# Designing a minibinder against a Helicobacter tRNA ligase domain protein

The target is a His/Gly/Thr/Pro-type tRNA ligase C-terminal domain-containing protein from Helicobacter.

Target sequence: NMNIFEVVIIISNIKDSAQSEYARQIYEKLKQEGIDVLLDERDERFGAKMKDFELLGFNHALIVGKGLNEGKIEFIKREGLERQEMPSADKDVLVAQILESIK

Starting binder: QRYVLGAADDGRVVVVRVSDGTEYPANDPEIVALAIANYRHLIENSKLPPDFKRVSERKARLLEAIEEELLR

Modelled complex:
């Protein structure tokens, strides 16, 4: 009954190559860990992507946005409606933090 | 009001009301049907990426199996 442990990676601005490249790298790392990960790289407004996240019942989102320039990534647990910033610099550390958070 | 598939802390399948996060046990066919309708509507009427539609279909099929068992 853990087949709904999807993580959705949301790229805030797909035209920003740093955001897109970073998001794809995390996508691949999470897939390697066996996580059912989805990548929302549509050319849509961020708000529309967030609405889809909510209406599809996803429990976890990783938001890759402008905070990347400051070494930060935003992680959302829909349960509890909590957002937290995570350091982005070490991708293996980030993945470990995500895995611990979705336990 | 929109209803989605969720999991409780103990791993039980639940239905969650999106607006406020209220969890309902997946033992009332009317509540389960509301969640099914949400996913089937989104699959039919949204421009979702293929992976998102695949996951939504999986969730809908799980809920439909639950509904069928409840109505036996």
């Amino acid at each position: 009954n853990m087949n709904i442990f999807e993580v959705v990676i949301i790229i805030s601005n797909i035209k920003d190559s740093a955001q897109s490249e970073y998001a794809r790298q995390i996508y691949e790392k999470l897939k390697q860990e066996g996580i059912d990960v989805l990548l929302d790289e549509r050319d849509e407004r961020f708000g529309a992507k967030m609405k889809d996240f909510e209406l599809l019942g996803f429990n976890h989102a990783l938001i890759v946005g402008k905070g990347l320039n400051e070494g930060k990534i935003e992680f959302i647990k829909r349960e509890g409606l909590e957002r937290q910033e995570m350091p982005s610099a070490d991708k293996d550390v980030l993945v470990a933090q995500i895995l611990e958070s979705i336990k | 009001q929109r209803y989605v598939l969720g999991a409780a802390d103990d791993g039980r399948v639940v239905v969650v009301r999106v607006s406020d996060g209220t969890e309902y046990p997946a033992n009332d066919p009317e509540i389960v049907a509301l969640a099914i309708a949400n996913y089937r509507h989104l699959i039919e009427n949204s421009k979702l990426p293929p992976d998102f539609k695949r996951v939504s279909e999986r969730k809908a099929r799980l809920l439909e199996a639950i509904e069928e068992e409840l109505l036996r």

Every structure and binding outcome here is a computed prediction, and nothing has been measured.

## The strands and the central contacts

Binder Asp9, in a loop, lies near the like-charged target Glu79. Would you expect D9K to help the binder engage the target?

Result: No, predicted engagement seems unaffected, and the starting binder remains the parent. The lysine touches Glu79, but removing the apparent repulsion brings no clear benefit.

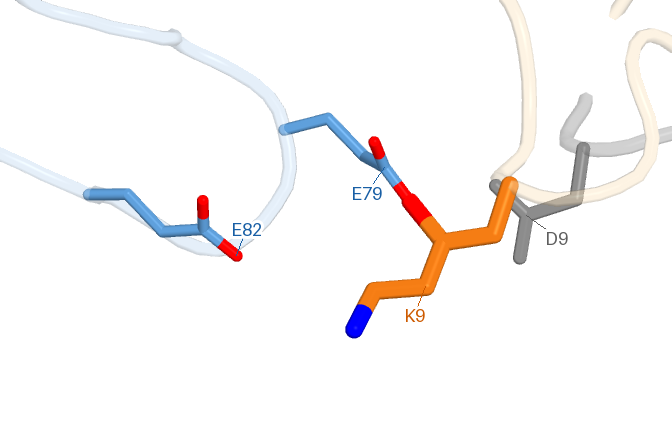
D9K near target Glu79 and Glu82, with the old side chain in gray, the new one in orange and target residues in blue. Throughout, dashed lines are the polar contacts of just the one model drawn; the description keeps to bonds found in a majority of the models.

Binder Val4, on the first strand, touches target Gly57. Binder Phe52, on the second helix, meets target Val8, Leu38, Asp40, Leu56 and Phe58. Might V4A/F52M be expected to bind more poorly?

Result: No, it should bind far better, and it becomes the parent. Ala4 only grazes the target, while Met52 keeps all the ring's partners except Val8. The pose shifts, bringing binder Val18 against target Leu55 and binder Lys47 to target Arg42 and Glu44. Slimmer side chains may let the binder settle, though neither substitution can be credited alone.

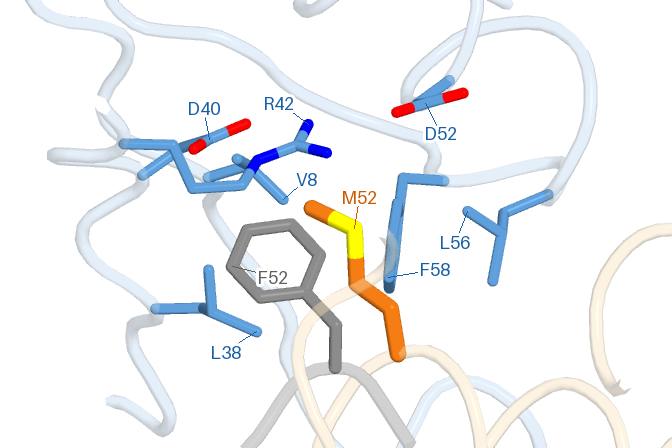
F52M with target Val8, Leu38, Asp40, Arg42, Asp52, Leu56 and Phe58.

Binder Arg2, on the first strand, rests against target Leu55. Binder Lys59, on the second helix, touches target Met2 and hydrogen-bonds to target Asn3 and the Leu56 backbone. Is R2H/K59Y predicted to bind better than the parent?

Result: No, its predicted binding is far poorer. His2 still reaches Leu55, but Tyr59 meets target Ile4 instead, and the pose shifts. Losing the lysine's hydrogen bonds is a plausible cause.

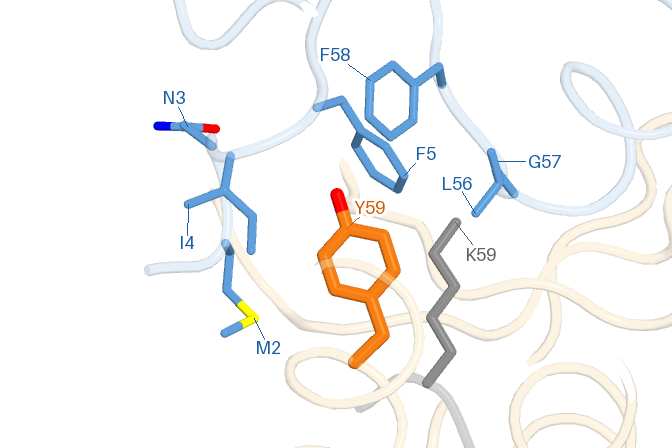
K59Y with target Met2, Asn3, Ile4, Phe5 and Leu56 to Phe58.

## The helices and their connecting loop

Binder Asn38, on the first helix, hydrogen-bonds to the backbone of target Leu55, and binder Leu48, in the loop, touches target Asp52. Would you expect N38R/L48K to help engagement?

Result: No, it should hinder engagement greatly. The binder adopts a different pose, with Arg38 forming a salt bridge to target Asp52 and Lys48 reaching target Phe5 and Tyr27. The added charges may suit the original site poorly.

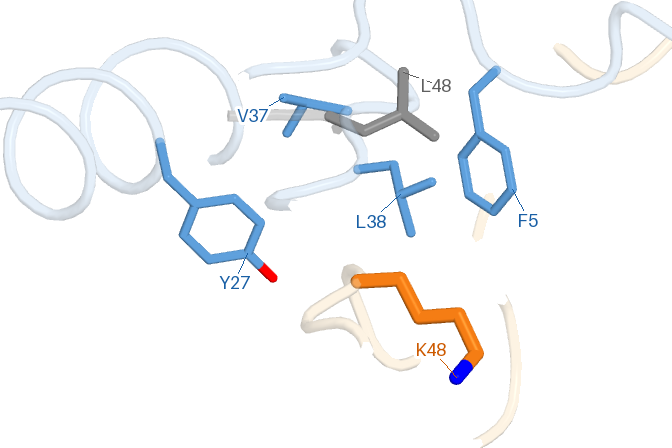
L48K near target Phe5, Tyr27, Val37 and Leu38, with the old binder laid onto the new pose.

Binder Leu42, on the first helix, lies against target Leu55 and Leu56. Binder Asp51, on the second, touches target Phe5. Might L42F/D51E be expected to bind more poorly?

Result: Yes, much poorer binding is expected. Both keep their partners, and Glu51 adds target Leu38, but binder Arg54 loses target Ile4 and binder Val55 loses target Leu56. The extra bulk may displace the second helix.

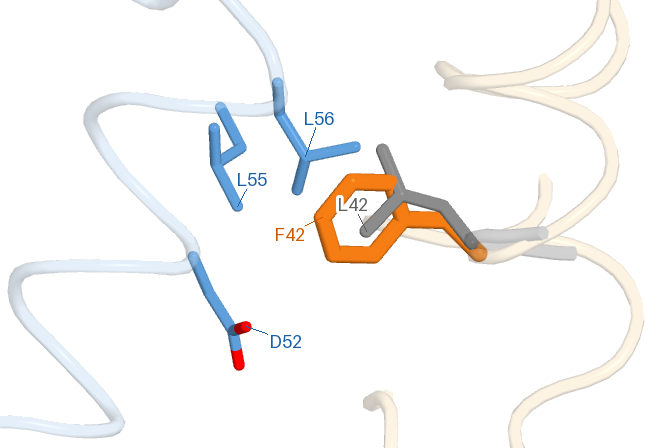
L42F with target Asp52, Leu55 and Leu56.

Binder Arg58, on the second helix, leans on target Ile4, as binder Arg2 does on target Leu55. Is R2L/R58K predicted to improve on the parent?

Result: No, predicted binding is far worse. The model cannot place the binder reliably, so contacts offer no explanation.

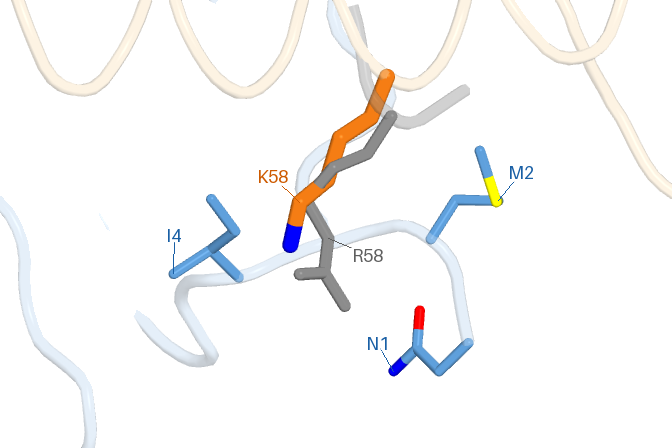
R58K near target Asn1, Met2 and Ile4.

Binder Leu42 covers target Leu55 and Leu56, while binder Leu48 meets target Asp52. Would you expect L42G/L48Y to help engagement?

Result: No, it should be much weaker. Tyr48 adds target Leu56, but Gly42 holds no lasting contact. Glycine probably leaves the leucine pair exposed and may loosen the helix.

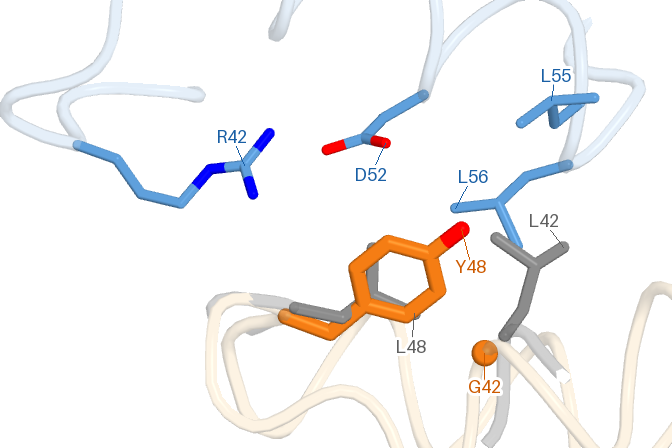
L42G/L48Y with target Arg42, Asp52, Leu55 and Leu56.

Binder Tyr39, on the first helix, touches target Leu56 and hydrogen-bonds to its backbone; binder Leu42 shares that partner. Might Y39E/L42Y be expected to bind more poorly?

Result: Yes, far poorer binding is expected, and no dependable pose emerges. A charge beside the target's leucines could be costly, as could a bulky ring.

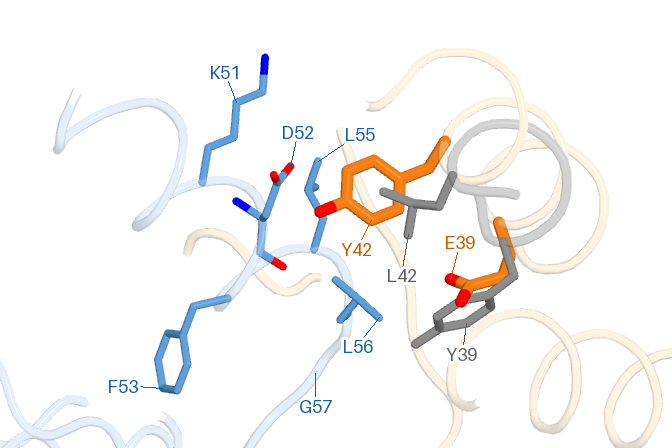
Y39E/L42Y laid onto the parent's pose, near target Lys51 to Phe53 and Leu55 to Gly57.

Consider again binder Leu42, against target Leu55 and Leu56, and binder Leu48, against target Asp52. Is L42V/L48I predicted to be the better binder?

Result: No, the predictions are on par, and the parent stays. Val42 keeps both leucines, and Ile48 touches target Asp52 and Leu56. Branched aliphatic side chains seem to preserve the fit.

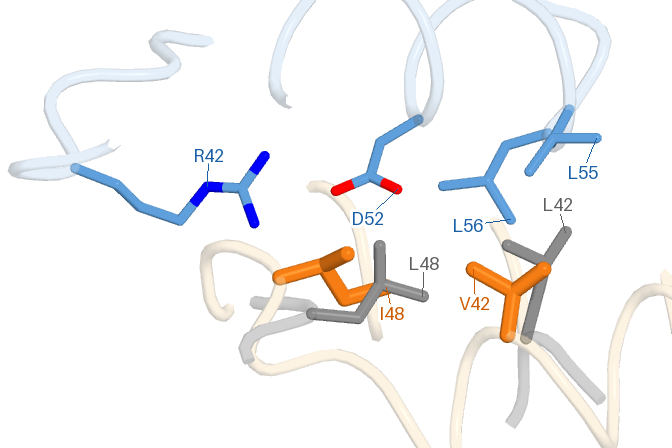
L42V/L48I with target Arg42, Asp52, Leu55 and Leu56.

## Around target Leu55 and Leu56

Binder Ser56, on the second helix, just brushes target Leu56, and binder Arg2 contacts target Leu55. Would you expect R2I/S56I to help engagement?

Result: No, it should hinder engagement badly. Each isoleucine meets its leucine, but the pose shifts and binder Asn38 and Lys47 lose their polar links. The added nonpolar contact apparently cannot compensate.

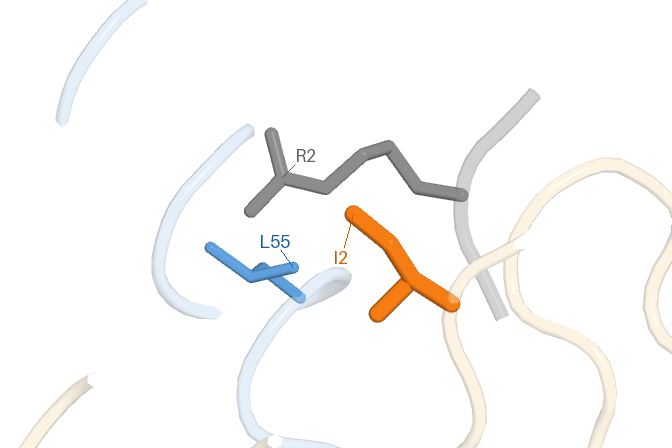
R2I beside target Leu55.

Two binder loop residues change next. Val18 touches target Glu54 and Leu55, while Lys47 makes a backbone hydrogen bond with target Arg42 and a salt bridge with target Glu44. Might V18H/K47W be expected to bind more poorly?

Result: Yes, predicted binding falls sharply. In a shifted pose, His18 loses Leu55, and Trp47 keeps only the backbone bond. Either loss could matter.

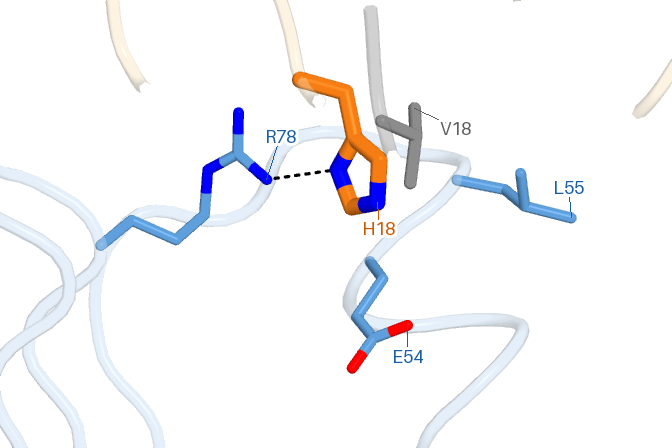
V18H with target Glu54, Leu55 and Arg78.

Binder Ser56 makes only glancing contact with target Leu56. Is S56T predicted to bind better than the parent?

Result: No, it is predicted to be poorer. Threonine presses against Leu56, but binder Asp51, Met52 and Arg54 lose target Phe5, Leu56 and Ile4, respectively. Even an added methyl group may nudge the helix out of place.

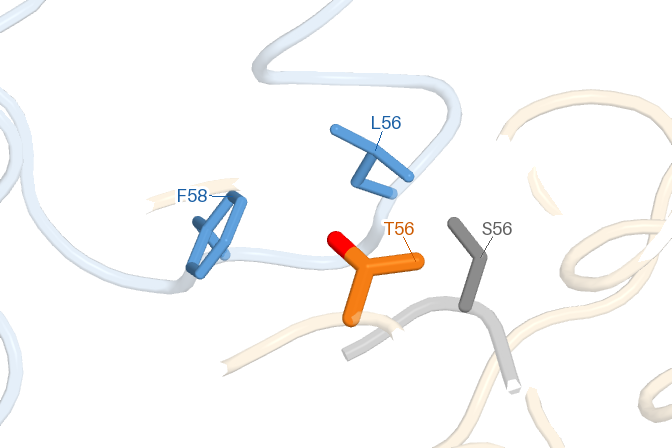
S56T beside target Leu56 and Phe58.

## The target's N-terminus and neighboring surfaces

Binder Leu62, on the second helix, touches target Met2. Would you expect L62R to help engagement?

Result: No, it should hinder engagement. Arginine still reaches Met2, but a charged side chain probably suits this nonpolar partner less well.

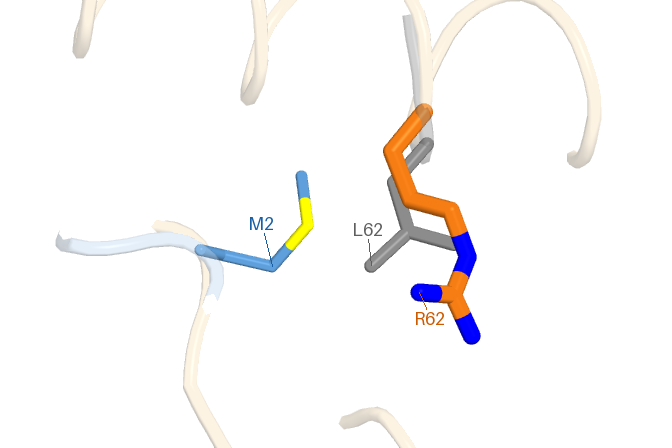
L62R beside target Met2.

Binder Arg54, on the same helix, lies against target Ile4. Might R54N be expected to bind more poorly?

Result: Yes, much poorer binding is expected. Asparagine keeps no steady contact, and binder Lys47 loses its salt bridge. Arginine's long carbon chain likely supplies reach that asparagine lacks.

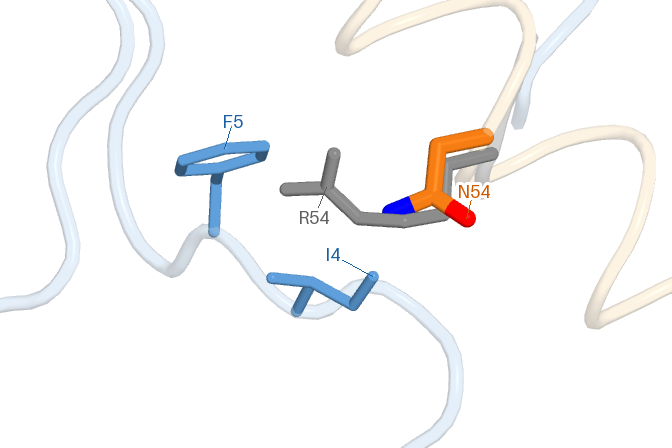
R54N near target Ile4 and Phe5.

Binder Leu42 sits against target Leu55 and Leu56. Is L42Y alone predicted to improve binding?

Result: No, the prediction is far poorer. Tyrosine keeps both leucines and hydrogen-bonds to target Asp52, yet binder Val55 loses target Leu56, as it does with L42F/D51E. A ring seems too bulky here, and could suffice to explain the Y39E/L42Y outcome.

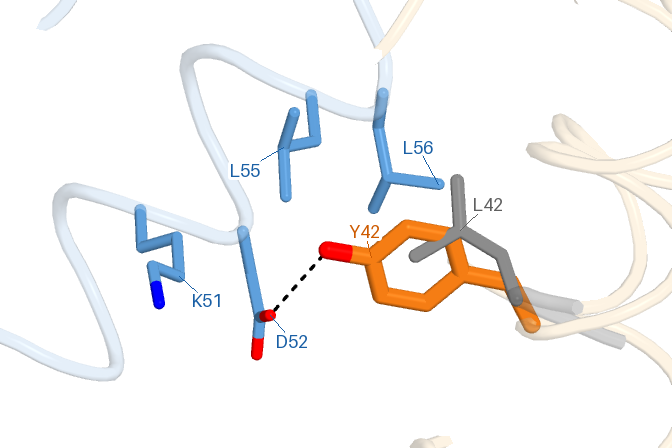
L42Y with target Lys51, Asp52, Leu55 and Leu56.

Binder Asp9 faces the like charge of target Glu79. Would you expect D9G to help engagement?

Result: No, predicted engagement is about the same, and the parent stays. Glycine has no stable contact. Together with D9K, this suggests that the side chain contributes little.

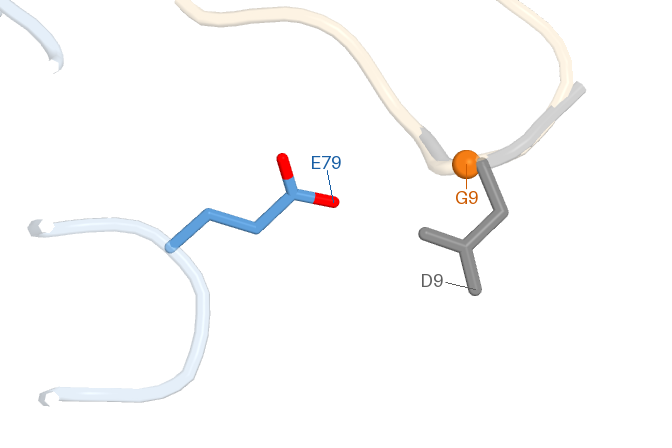
D9G near target Glu79.

## Along the target backbone at Leu56 and Gly57

Binder Lys59 touches target Met2 and hydrogen-bonds to target Asn3 and the Leu56 backbone. Might K59L be expected to bind more poorly?

Result: Yes, far poorer binding is expected, with no trustworthy pose. Leucine's side chain cannot donate hydrogen bonds, which suggests that the lysine's amino group anchors this region.

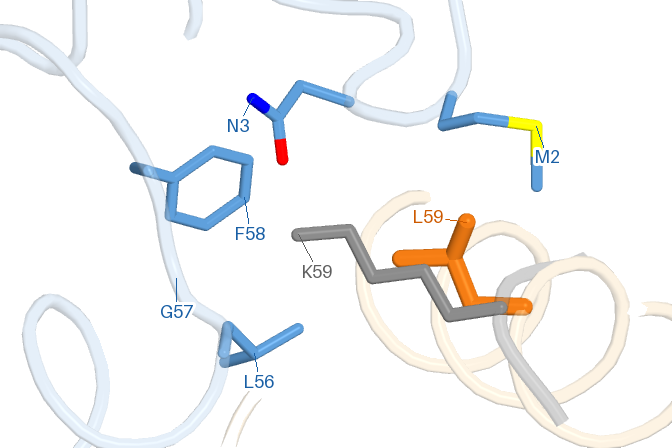
K59L laid onto the parent's pose, near target Met2, Asn3 and Leu56 to Phe58.

Binder Tyr39 contacts target Leu56 and hydrogen-bonds to its backbone. Is Y39H predicted to bind better than the parent?

Result: Yes, it is predicted to be better and becomes the parent. Histidine keeps the contact without the hydrogen bond, and binder Lys47 loses its salt bridge. However, binder Ala7 now touches target Met2 and makes backbone hydrogen bonds with target Asn59 and Arg78. The smaller ring may let the first strand approach more closely.

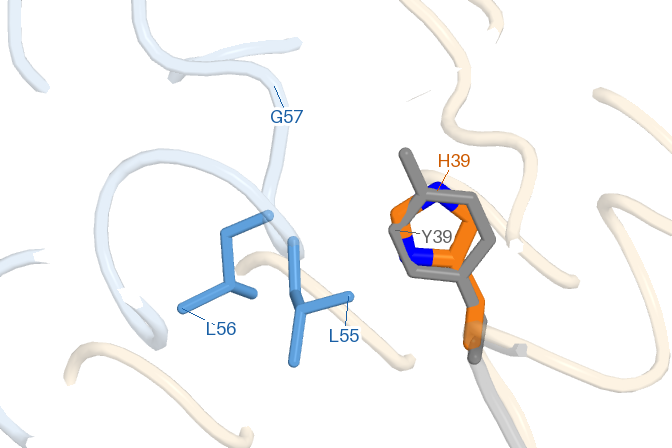
Y39H with target Leu55, Leu56 and Gly57.

Binder Ala4 skims target Glu54 to Gly57. Binder Lys59 touches target Met2 and bonds to target Asn3 and the backbone of Leu56 and Gly57. Would you expect A4L/K59F to help engagement?

Result: No, it should hinder engagement severely, and the binder cannot be placed with confidence. Phenylalanine removes the amino group, which may be enough; crowding by Leu4 is possible but not separately tested.

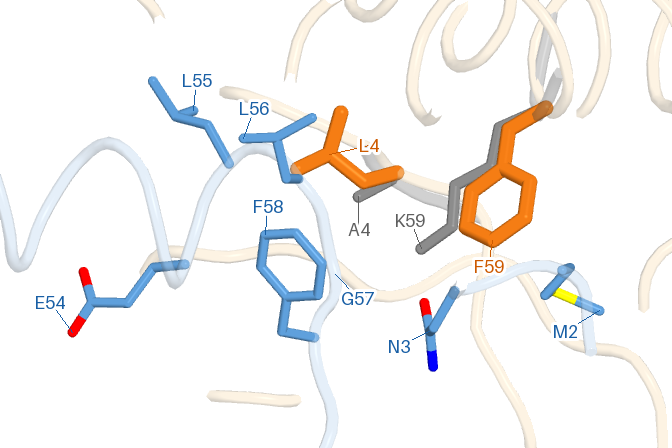
A4L/K59F laid onto the parent's pose, near target Met2, Asn3 and Glu54 to Phe58.

## What this target wants from a binder

The best candidate carries V4A/F52M/Y39H and is predicted to bind far better than the starting design, with a confidently modelled interface.

Final binder: QRYALGAADDGRVVVVRVSDGTEYPANDPEIVALAIANHRHLIENSKLPPDMKRVSERKARLLEAIEEELLR

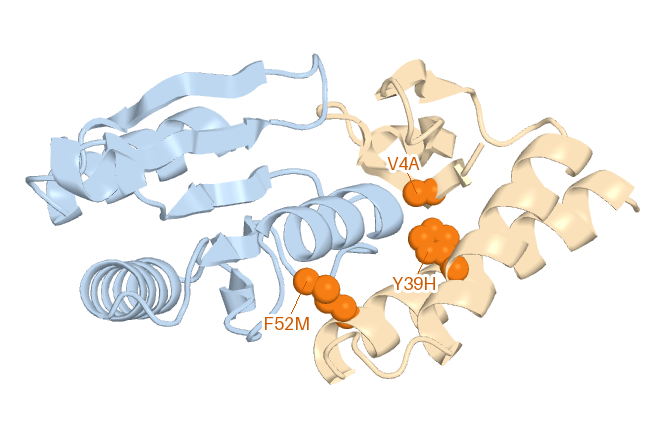
The final complex, with the target in pale blue, the binder in pale orange and side chains that differ from the start as orange spheres.

The predictions favor close, uncrowded coverage of target Leu55, Leu56 and Phe58. On the binder, that means an aliphatic residue at 42, histidine at 39 and serine at 56. Alanine at 4 and methionine at 52 are favored as a pair, with Met52 meeting target Leu38, Asp40 and Phe58. Binder Val18, Asn38, Leu48 and Val55 complete this surface, though their individual contributions are untested.

At the target's N-terminus, the predictions favor binder Arg54 reaching Ile4, binder Leu62 beside Met2, and binder Lys59 bonding to Asn3 and the backbone of Leu56 and Gly57. Binder position 9 tolerates aspartate, lysine or glycine.

They disfavor a ring at binder position 42, extra bulk at 56, a short side chain at 54, arginine at 62 and replacement of Lys59. A new contact or hydrogen bond is no guarantee of better predicted binding, especially when neighboring residues lose theirs.